# An antibody Fv against Microbacterium FAD:protein FMN transferase

Target sequence: MQQRVALEHPYDGSRAVGVWTLDAGALCASATNRRAWGDGLHHVLDARTGEPVREYAATWAVASDAMTADAVATALFFDGGPRFAERSEASWVRMRTDGSVEWSPHCEAELFV

Starting Fv, numbered sequentially along each chain: VH: DVQLQESGPGLVKPSQSLSLTCSVTGYSITSGLPWNWIRQFPGNKLEWMGYIRGREKTRYNPSLKNRVSITRDTSKNQFFLKLNSVTAEDTARYYCTRYGYDSSYWGQGTLVTVSA VL: DIVMTQSQKFMSTSVGDRVSITCKASQNVVNALAWYQQKPGQSPKLLIYSASSRATGVPDRFTGSGSGTDFTLTINNMKSEDLADYFCQQYRSYPVTFGAGTKLELK

A model of the two together, with the target as the first chain:
Amino acid sequence: MQQRVALEHPYDGSRAVGVWTLDAGALCASATNRRAWGDGLHHVLDARTGEPVREYAATWAVASDAMTADAVATALFFDGGPRFAERSEASWVRMRTDGSVEWSPHCEAELFV
Amino acid sequence: DVQLQESGPGLVKPSQSLSLTCSVTGYSITSGLPWNWIRQFPGNKLEWMGYIRGREKTRYNPSLKNRVSITRDTSKNQFFLKLNSVTAEDTARYYCTRYGYDSSYWGQGTLVTVSA
Amino acid sequence: DIVMTQSQKFMSTSVGDRVSITCKASQNVVNALAWYQQKPGQSPKLLIYSASSRATGVPDRFTGSGSGTDFTLTINNMKSEDLADYFCQQYRSYPVTFGAGTKLELK
Repeated sequence: MQQRVALEHPYDGSRAVGVWTLDAGALCASATNRRAWGDGLHHVLDARTGEPVREYAATWAVASDAMTADAVATALFFDGGPRFAERSEASWVRMRTDGSVEWSPHCEAELFV
Repeated sequence: DVQLQESGPGLVKPSQSLSLTCSVTGYSITSGLPWNWIRQFPGNKLEWMGYIRGREKTRYNPSLKNRVSITRDTSKNQFFLKLNSVTAEDTARYYCTRYGYDSSYWGQGTLVTVSA
Repeated sequence: DIVMTQSQKFMSTSVGDRVSITCKASQNVVNALAWYQQKPGQSPKLLIYSASSRATGVPDRFTGSGSGTDFTLTINNMKSEDLADYFCQQYRSYPVTFGAGTKLELK
């Protein structure tokens, strides 16, 4: 039994970044605050603090169960995320704040990039 | 301490089938990530042959379709390569690998020679 | 199939040099590009994924750059242990495909 899940664009809910077809496991999505995305909060933090700006706007992960997928999707906002995803046996997609998309090798998602 | 090790005959006659086993320790092959076979020809060229993942979903390199199959035995934590109708052009070092995206795990590879 | 071309099969270099290895894809692979290192007698080792992300344990003298069709692996301050074959690999589309490799040699 397959389920097709749209990867909703974090900036435009009428658009999809891709489609992920699942026959097993769970998919979880996470995004930085959708409201914060639209108000440009990340630009202010970068200019004011000089610290690395939160680089990613949205993440998606597929893993064997929902708890793992959720943890991976959250971890993917950070530099250690891919390492955690690998140990968790997850596949992933993440979108940067500039709209560019990256994904794990052998990710089965069909991406519209 | 994840280890992959290839095993099987090192010499195969033309037109016969090549069969290899990948034995995995320290990690379950029932994971959602794909378990792959990759071969390296004389001259260093690498070719992805296919994978098995998840609920035995497989994908194969189209250049090998109709000749390749990948299966697994989860009770032994092993997965297998079968390549039919081999020729001398199938002589290569065969690796099993779990391809990672922050790291990767590869066996040491096993040389298979196809010779009359 | 997406053909990955590494136009330089061999490169002579010296310890301490900055070395750049190029890879060109026949089609847009966005950033779905990995680099592997293979030392004699060893299996390939992942260096870079997503065009520019270093795998665990890879020294920061290895940097990846580029997107789309043109990619570069740069080794700053070349060391003798960096003498190896280097392969690019795309994972935008199946079948995943590799470049033919670039071998670094001492001058």

All structures and changes in binding here were predicted by computation, and none was measured.

## Trial 1: VH G32M

VH Gly32, in CDR-H1, only grazed the target's Glu89. With methionine there, the design was predicted to bind more tightly and became the incumbent. Met32 packed against target Ser64, so its long, flexible side chain probably reached a loop surface that glycine left uncovered.

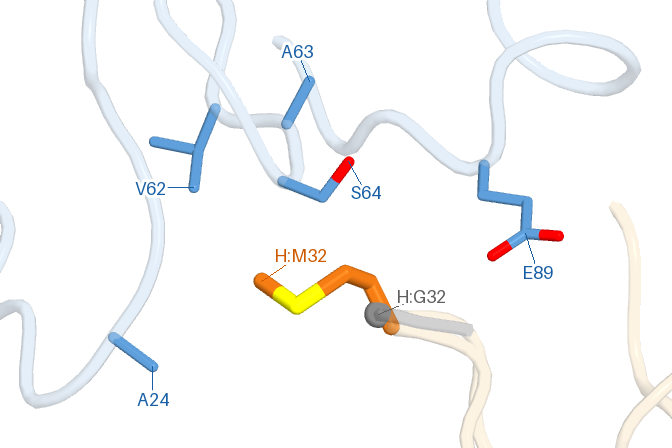
VH G32M near target Ala63, Ser64 and Glu89, with the old side chain in gray, the new one in orange and target residues in blue. Dashes in these pictures mark polar contacts in a single prediction; only those that persist from model to model count as bonds in the text.

## Trial 2: VH R98Q and VL S50F

VH Arg98, in CDR-H3, formed a salt bridge with the target's helical Glu86 and hydrogen-bonded to its backbone. VL Ser50, in CDR-L2, hydrogen-bonded to target Glu102. The double change ranked far worse and was dropped. The complex could not be modelled with confidence, leaving no new contacts to read. Lost charge pairing, added bulk or both may have been responsible.

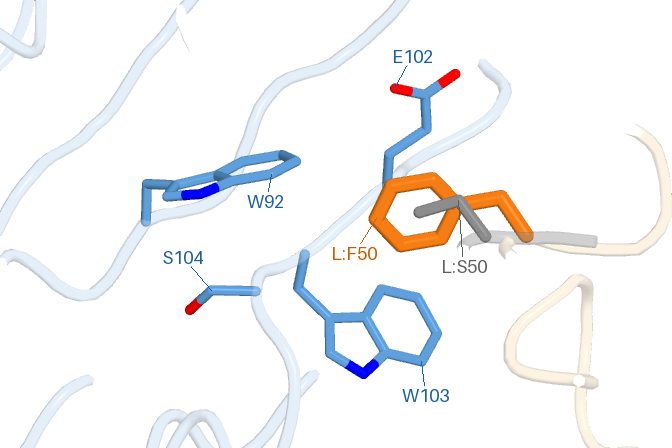
VL S50F with target Trp92, Glu102, Trp103 and Ser104.

## Trial 3: VH R55N

In CDR-H2, VH Arg55 lay against target Ala24. Asparagine underperformed in silico, so arginine stayed. Asn55 made only glancing contact with target Asp23, and its shorter side chain may have covered this loop less well.

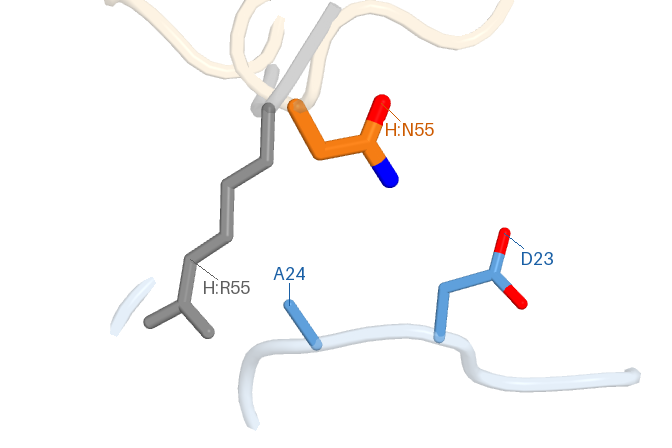
VH R55N beside target Asp23 and Ala24.

## Trial 4: VL S50Y

VL Ser50, the hydrogen-bond partner of target Glu102, was changed on its own. The tyrosine variant was predicted to bind far more weakly and was discarded. As with phenylalanine, no reliable binding pose emerged. Tyrosine retains a hydroxyl, so the likely problem was a ring too large for the space beside this target strand.

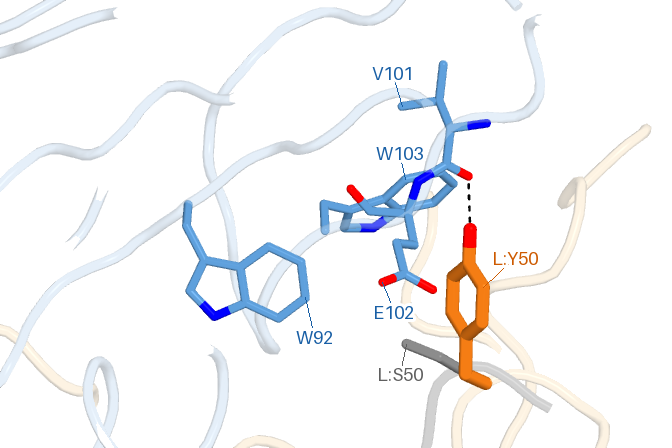
VL S50Y with target Trp92, Val101, Glu102 and Trp103.

## Trial 5: VH Y101S and VL S50Q

VH Tyr101, in CDR-H3, packed against target Glu86, Trp92, Ser104 and Pro105 and made hydrogen bonds with Glu86. VL Ser50 was bonded to target Glu102. This pair ranked far below the incumbent and was not kept.

VH Ser101 touched target Trp92 and hydrogen-bonded to it and to the Pro82 backbone, but lost the other contacts. VL Gln50 rested on target Glu102 without a hydrogen bond. Either loss could have contributed.

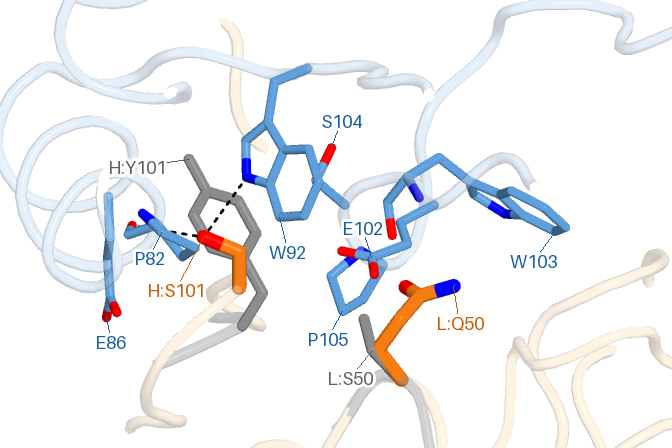
VH Y101S and VL S50Q among target Pro82, Glu86, Trp92, Glu102 and Pro105.

## Trial 6: VH R55V and VH Y101N

VH Arg55 covered target Ala24, while VH Tyr101 sat among target Glu86, Trp92, Ser104 and Pro105. Predicted binding was about the same after both changes, and the incumbent stood.

VH Val55 had no stable contact. VH Asn101 packed on target Pro82, Trp92, Ser104 and Pro105 and kept the backbone hydrogen bond to Glu86, suggesting that a smaller amide could do much of the ring's work. Hydrogen bonds from VL Ser50 to target Glu102 and from VL Tyr94 to target His106 disappeared. The contacts do not explain why these losses were tolerated.

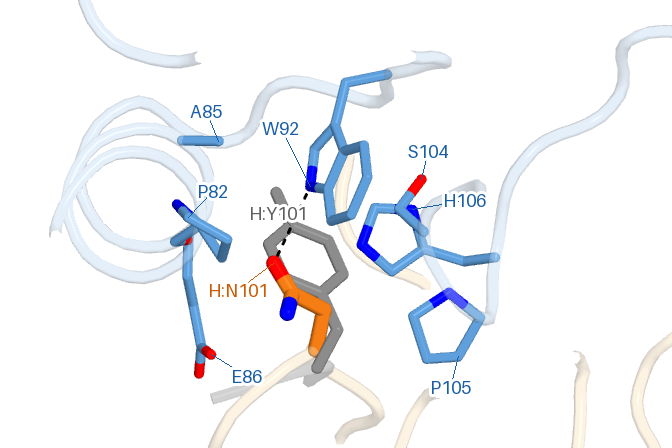
VH Y101N with target Pro82, Glu86, Trp92, Ser104 and Pro105.

## Trial 7: VH Y99N and VH Y101Q

In CDR-H3, VH Tyr99 lay on target Pro105 and His106, and VH Tyr101 spanned from target Glu86 to Pro105. The variant ranked worse and was set aside.

VH Asn99 touched and hydrogen-bonded to target His106 but left Pro105. VH Gln101 kept the tyrosine's packing partners and bonded to the target's Ala90 backbone. The new hydrogen bonds may not have repaid the cost of burying polar amides, though neither change can be singled out.

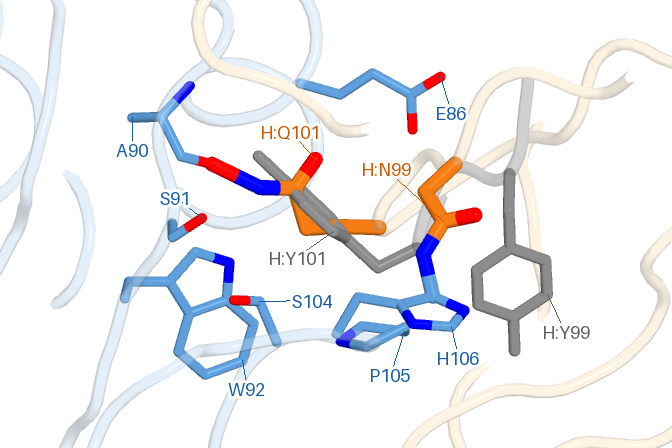
VH Y99N and Y101Q with target Glu86, Ala90, Trp92, Pro105 and His106.

## Trial 8: VH G100Q and VL Y94S

VH Gly100, in CDR-H3, brushed target Glu86. VL Tyr94, in CDR-L3, packed on target His106 and hydrogen-bonded to it. Together the changes underperformed by a wide margin in silico, and neither was retained.

VH Gln100 pressed against target Glu86, while VL Ser94 made no lasting contact. VH Asn36, Trp48 and Tyr51 now met target His106, but salt bridges from VH Arg59 to target Glu108 and from VH Arg98 to target Glu86 were lost. Crowding at the helix and removal of the ring may both have shifted the interface.

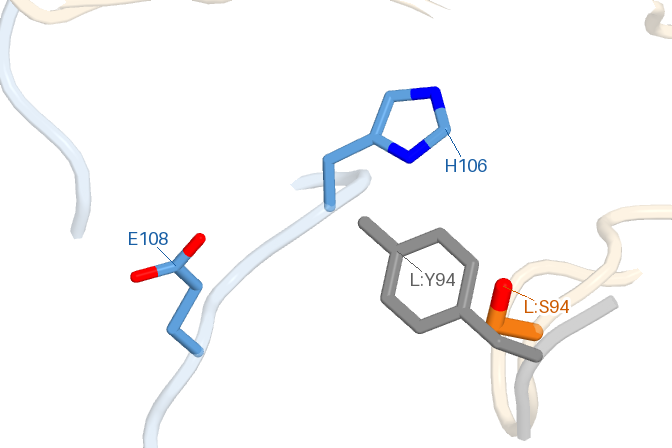
VL Y94S near target His106 and Glu108.

## Trial 9: VL Y91W and VL Y94A

In CDR-L3, VL Tyr91 packed along target Trp103, Ser104 and Pro105, and VL Tyr94 held target His106. The variant was predicted to bind more weakly, leaving the incumbent in place.

VL Trp91 touched target Pro105 and hydrogen-bonded to the Trp103 backbone, while VL Ala94 lost steady contact. As in trial 8, VH residues moved in on target His106 and the VH Arg59 salt bridge to target Glu108 broke. That recurrence suggested that VL Tyr94 helped position this loop.

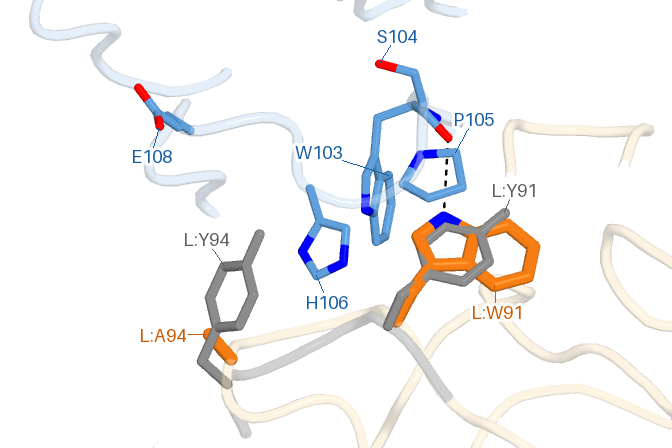
VL Y91W and Y94A along target Trp103, Pro105, His106 and Glu108.

## Trial 10: VH S31G and VH Y99I

VH Ser31, in CDR-H1, touched target Glu89, and VH Tyr99 covered target Pro105 and His106. This design outperformed the incumbent in silico and replaced it, joining both changes to G32M.

VH Gly31 only skimmed target Glu89, and VH Ile99 hardly reached target His106. However, the VH Leu33 backbone gained a hydrogen bond to target Glu89, and VH Arg53 formed a salt bridge with target Asp23. Smaller residues may have let the loops settle more favorably, but the credit belongs to the pair.

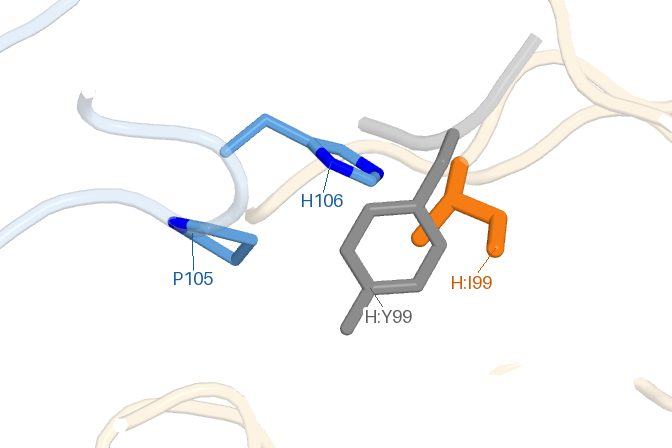
VH Y99I beside target Pro105 and His106.

## Trial 11: VL Y91W

VL Tyr91, lying along target Trp103, Ser104 and Pro105, was now changed alone. Tryptophan ranked about level with the incumbent and was not adopted. It packed only on target Pro105. VH Tyr101 gained a hydrogen bond to target Glu102 while losing bonds to Ala85 and Glu86, so gains and losses perhaps cancelled. Although the background differed, this pointed to Y94A as the likelier liability in trial 9.

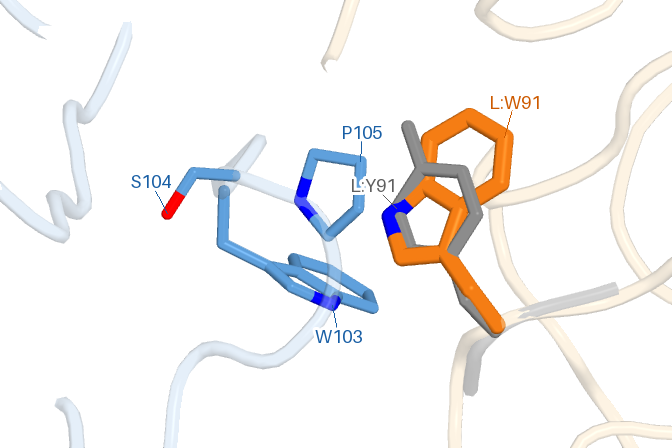
VL Y91W against target Trp103, Ser104 and Pro105.

## Trial 12: VH G31L

VH Gly31 had only slight contact with target Glu89. Leucine was predicted to weaken binding, and glycine remained. Leu31 packed on Glu89, while VH Arg53 traded its salt bridge with target Asp23 for one with Glu108. A bulky hydrophobic group probably suited this acidic spot poorly.

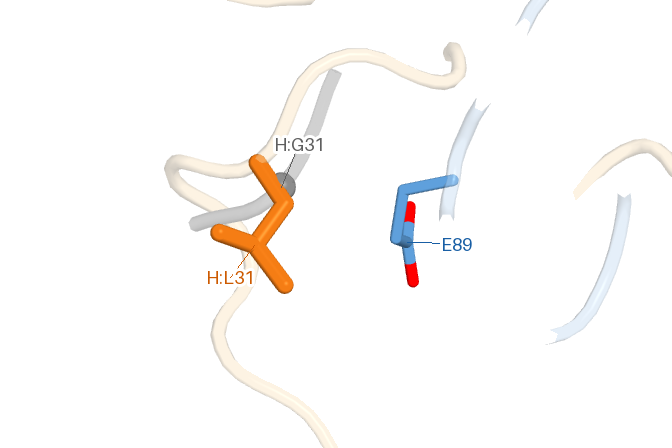
VH G31L next to target Glu89.

## Trial 13: VH G100L

VH Gly100 lightly touched target Glu86 and Pro105. The leucine variant ranked worse and went no further. Leu100 packed on Glu86, but neighboring VH Tyr101 lost hydrogen bonds to target Ala85 and Glu86, and VH Arg53 replaced Arg59 as a partner of target Glu108. The added side chain may have nudged CDR-H3 off the helix.

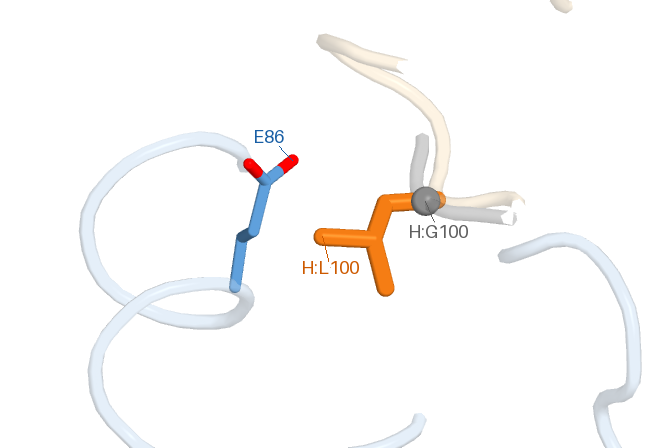
VH G100L against target Glu86.

## Trial 14: VL R92S

VL Arg92, in CDR-L3, rested on target Trp103. Serine left predicted binding essentially unchanged, and the incumbent was kept. Ser92 scarcely touched Trp103, and target Glu108 gained VH Arg53 as a partner while losing VH Arg59 and VL Tyr94. The arginine's packing apparently contributed little, or the rearrangement compensated.

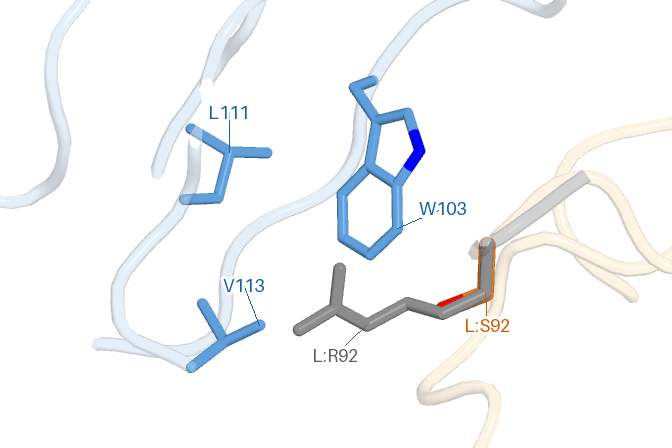
VL R92S with target Trp103, Leu111 and Val113.

## Trial 15: VH G100L and VL Y91W

VH Gly100 grazed target Glu86 and Pro105, and VL Tyr91 lay along target Trp103 to Pro105. The combination performed on a par with the incumbent in silico and did not displace it.

VH Leu100 packed on target Glu86 and VL Trp91 on target Pro105. VH Tyr101 again bonded to target Glu102 and lost its Ala85 contacts, while VH Asp102 came close to the like-charged target Glu86. Tryptophan seemed to offset the leucine's penalty, for reasons the contacts leave unclear.

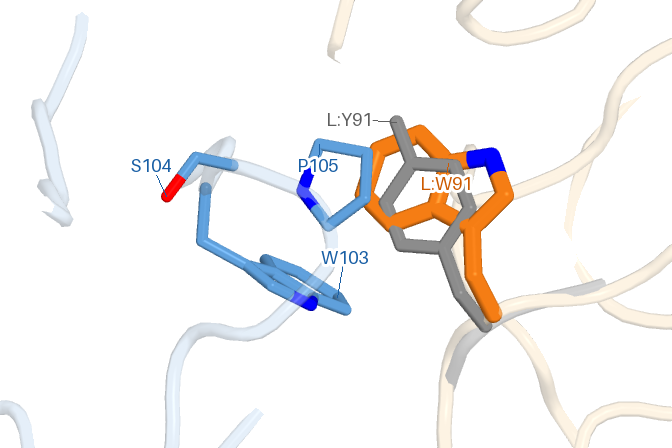
VL Y91W beside target Trp103, Ser104 and Pro105.

## Final design: VH S31G, G32M and Y99I

The best design came from trial 10. It ranked far better than the start, and its interface was predicted with confidence.

Final sequence: VH: DVQLQESGPGLVKPSQSLSLTCSVTGYSITGMLPWNWIRQFPGNKLEWMGYIRGREKTRYNPSLKNRVSITRDTSKNQFFLKLNSVTAEDTARYYCTRIGYDSSYWGQGTLVTVSA VL: DIVMTQSQKFMSTSVGDRVSITCKASQNVVNALAWYQQKPGQSPKLLIYSASSRATGVPDRFTGSGSGTDFTLTINNMKSEDLADYFCQQYRSYPVTFGAGTKLELK

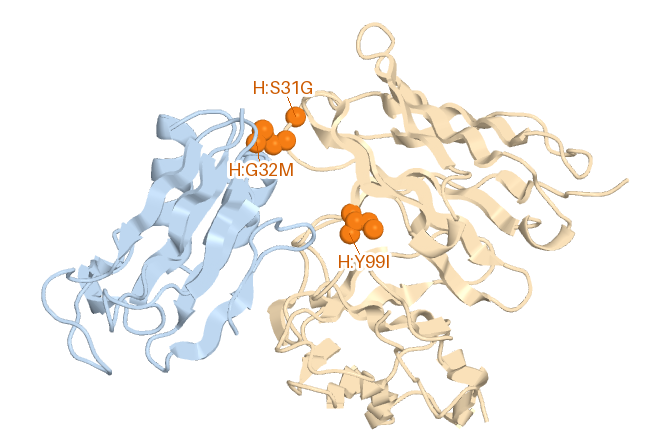
The whole final complex, with the target in pale blue, the Fv in pale orange and side chains that differ from the start as orange spheres.

## What the target wants from a binder

At the target's Ala63, Ser64 and Glu89, the predictions favored methionine at VH 32, a small residue at VH 31 and backbone hydrogen bonds to Glu89. The site between target Glu86, Trp92 and Pro105 suited tyrosine at VH 101, although asparagine was tolerated alongside R55V. Glycine was the safest choice at VH 100, and isoleucine served at VH 99 when paired with S31G.

Target Trp103 to Pro105 accepted either tyrosine or tryptophan at VL 91, and target His106 appeared to prefer tyrosine at VL 94. Basic CDR-H2 residues, VH Arg53, Lys57 and Arg59, complemented target Asp23 and Glu108, though their pairings shifted.

The predictions argued most clearly against an aromatic ring at VL 50, where a small serine fitted beside target Glu102. They also disfavored leucine at VH 31, leucine alone at VH 100, asparagine at VH 55 and shrinking VL Tyr94.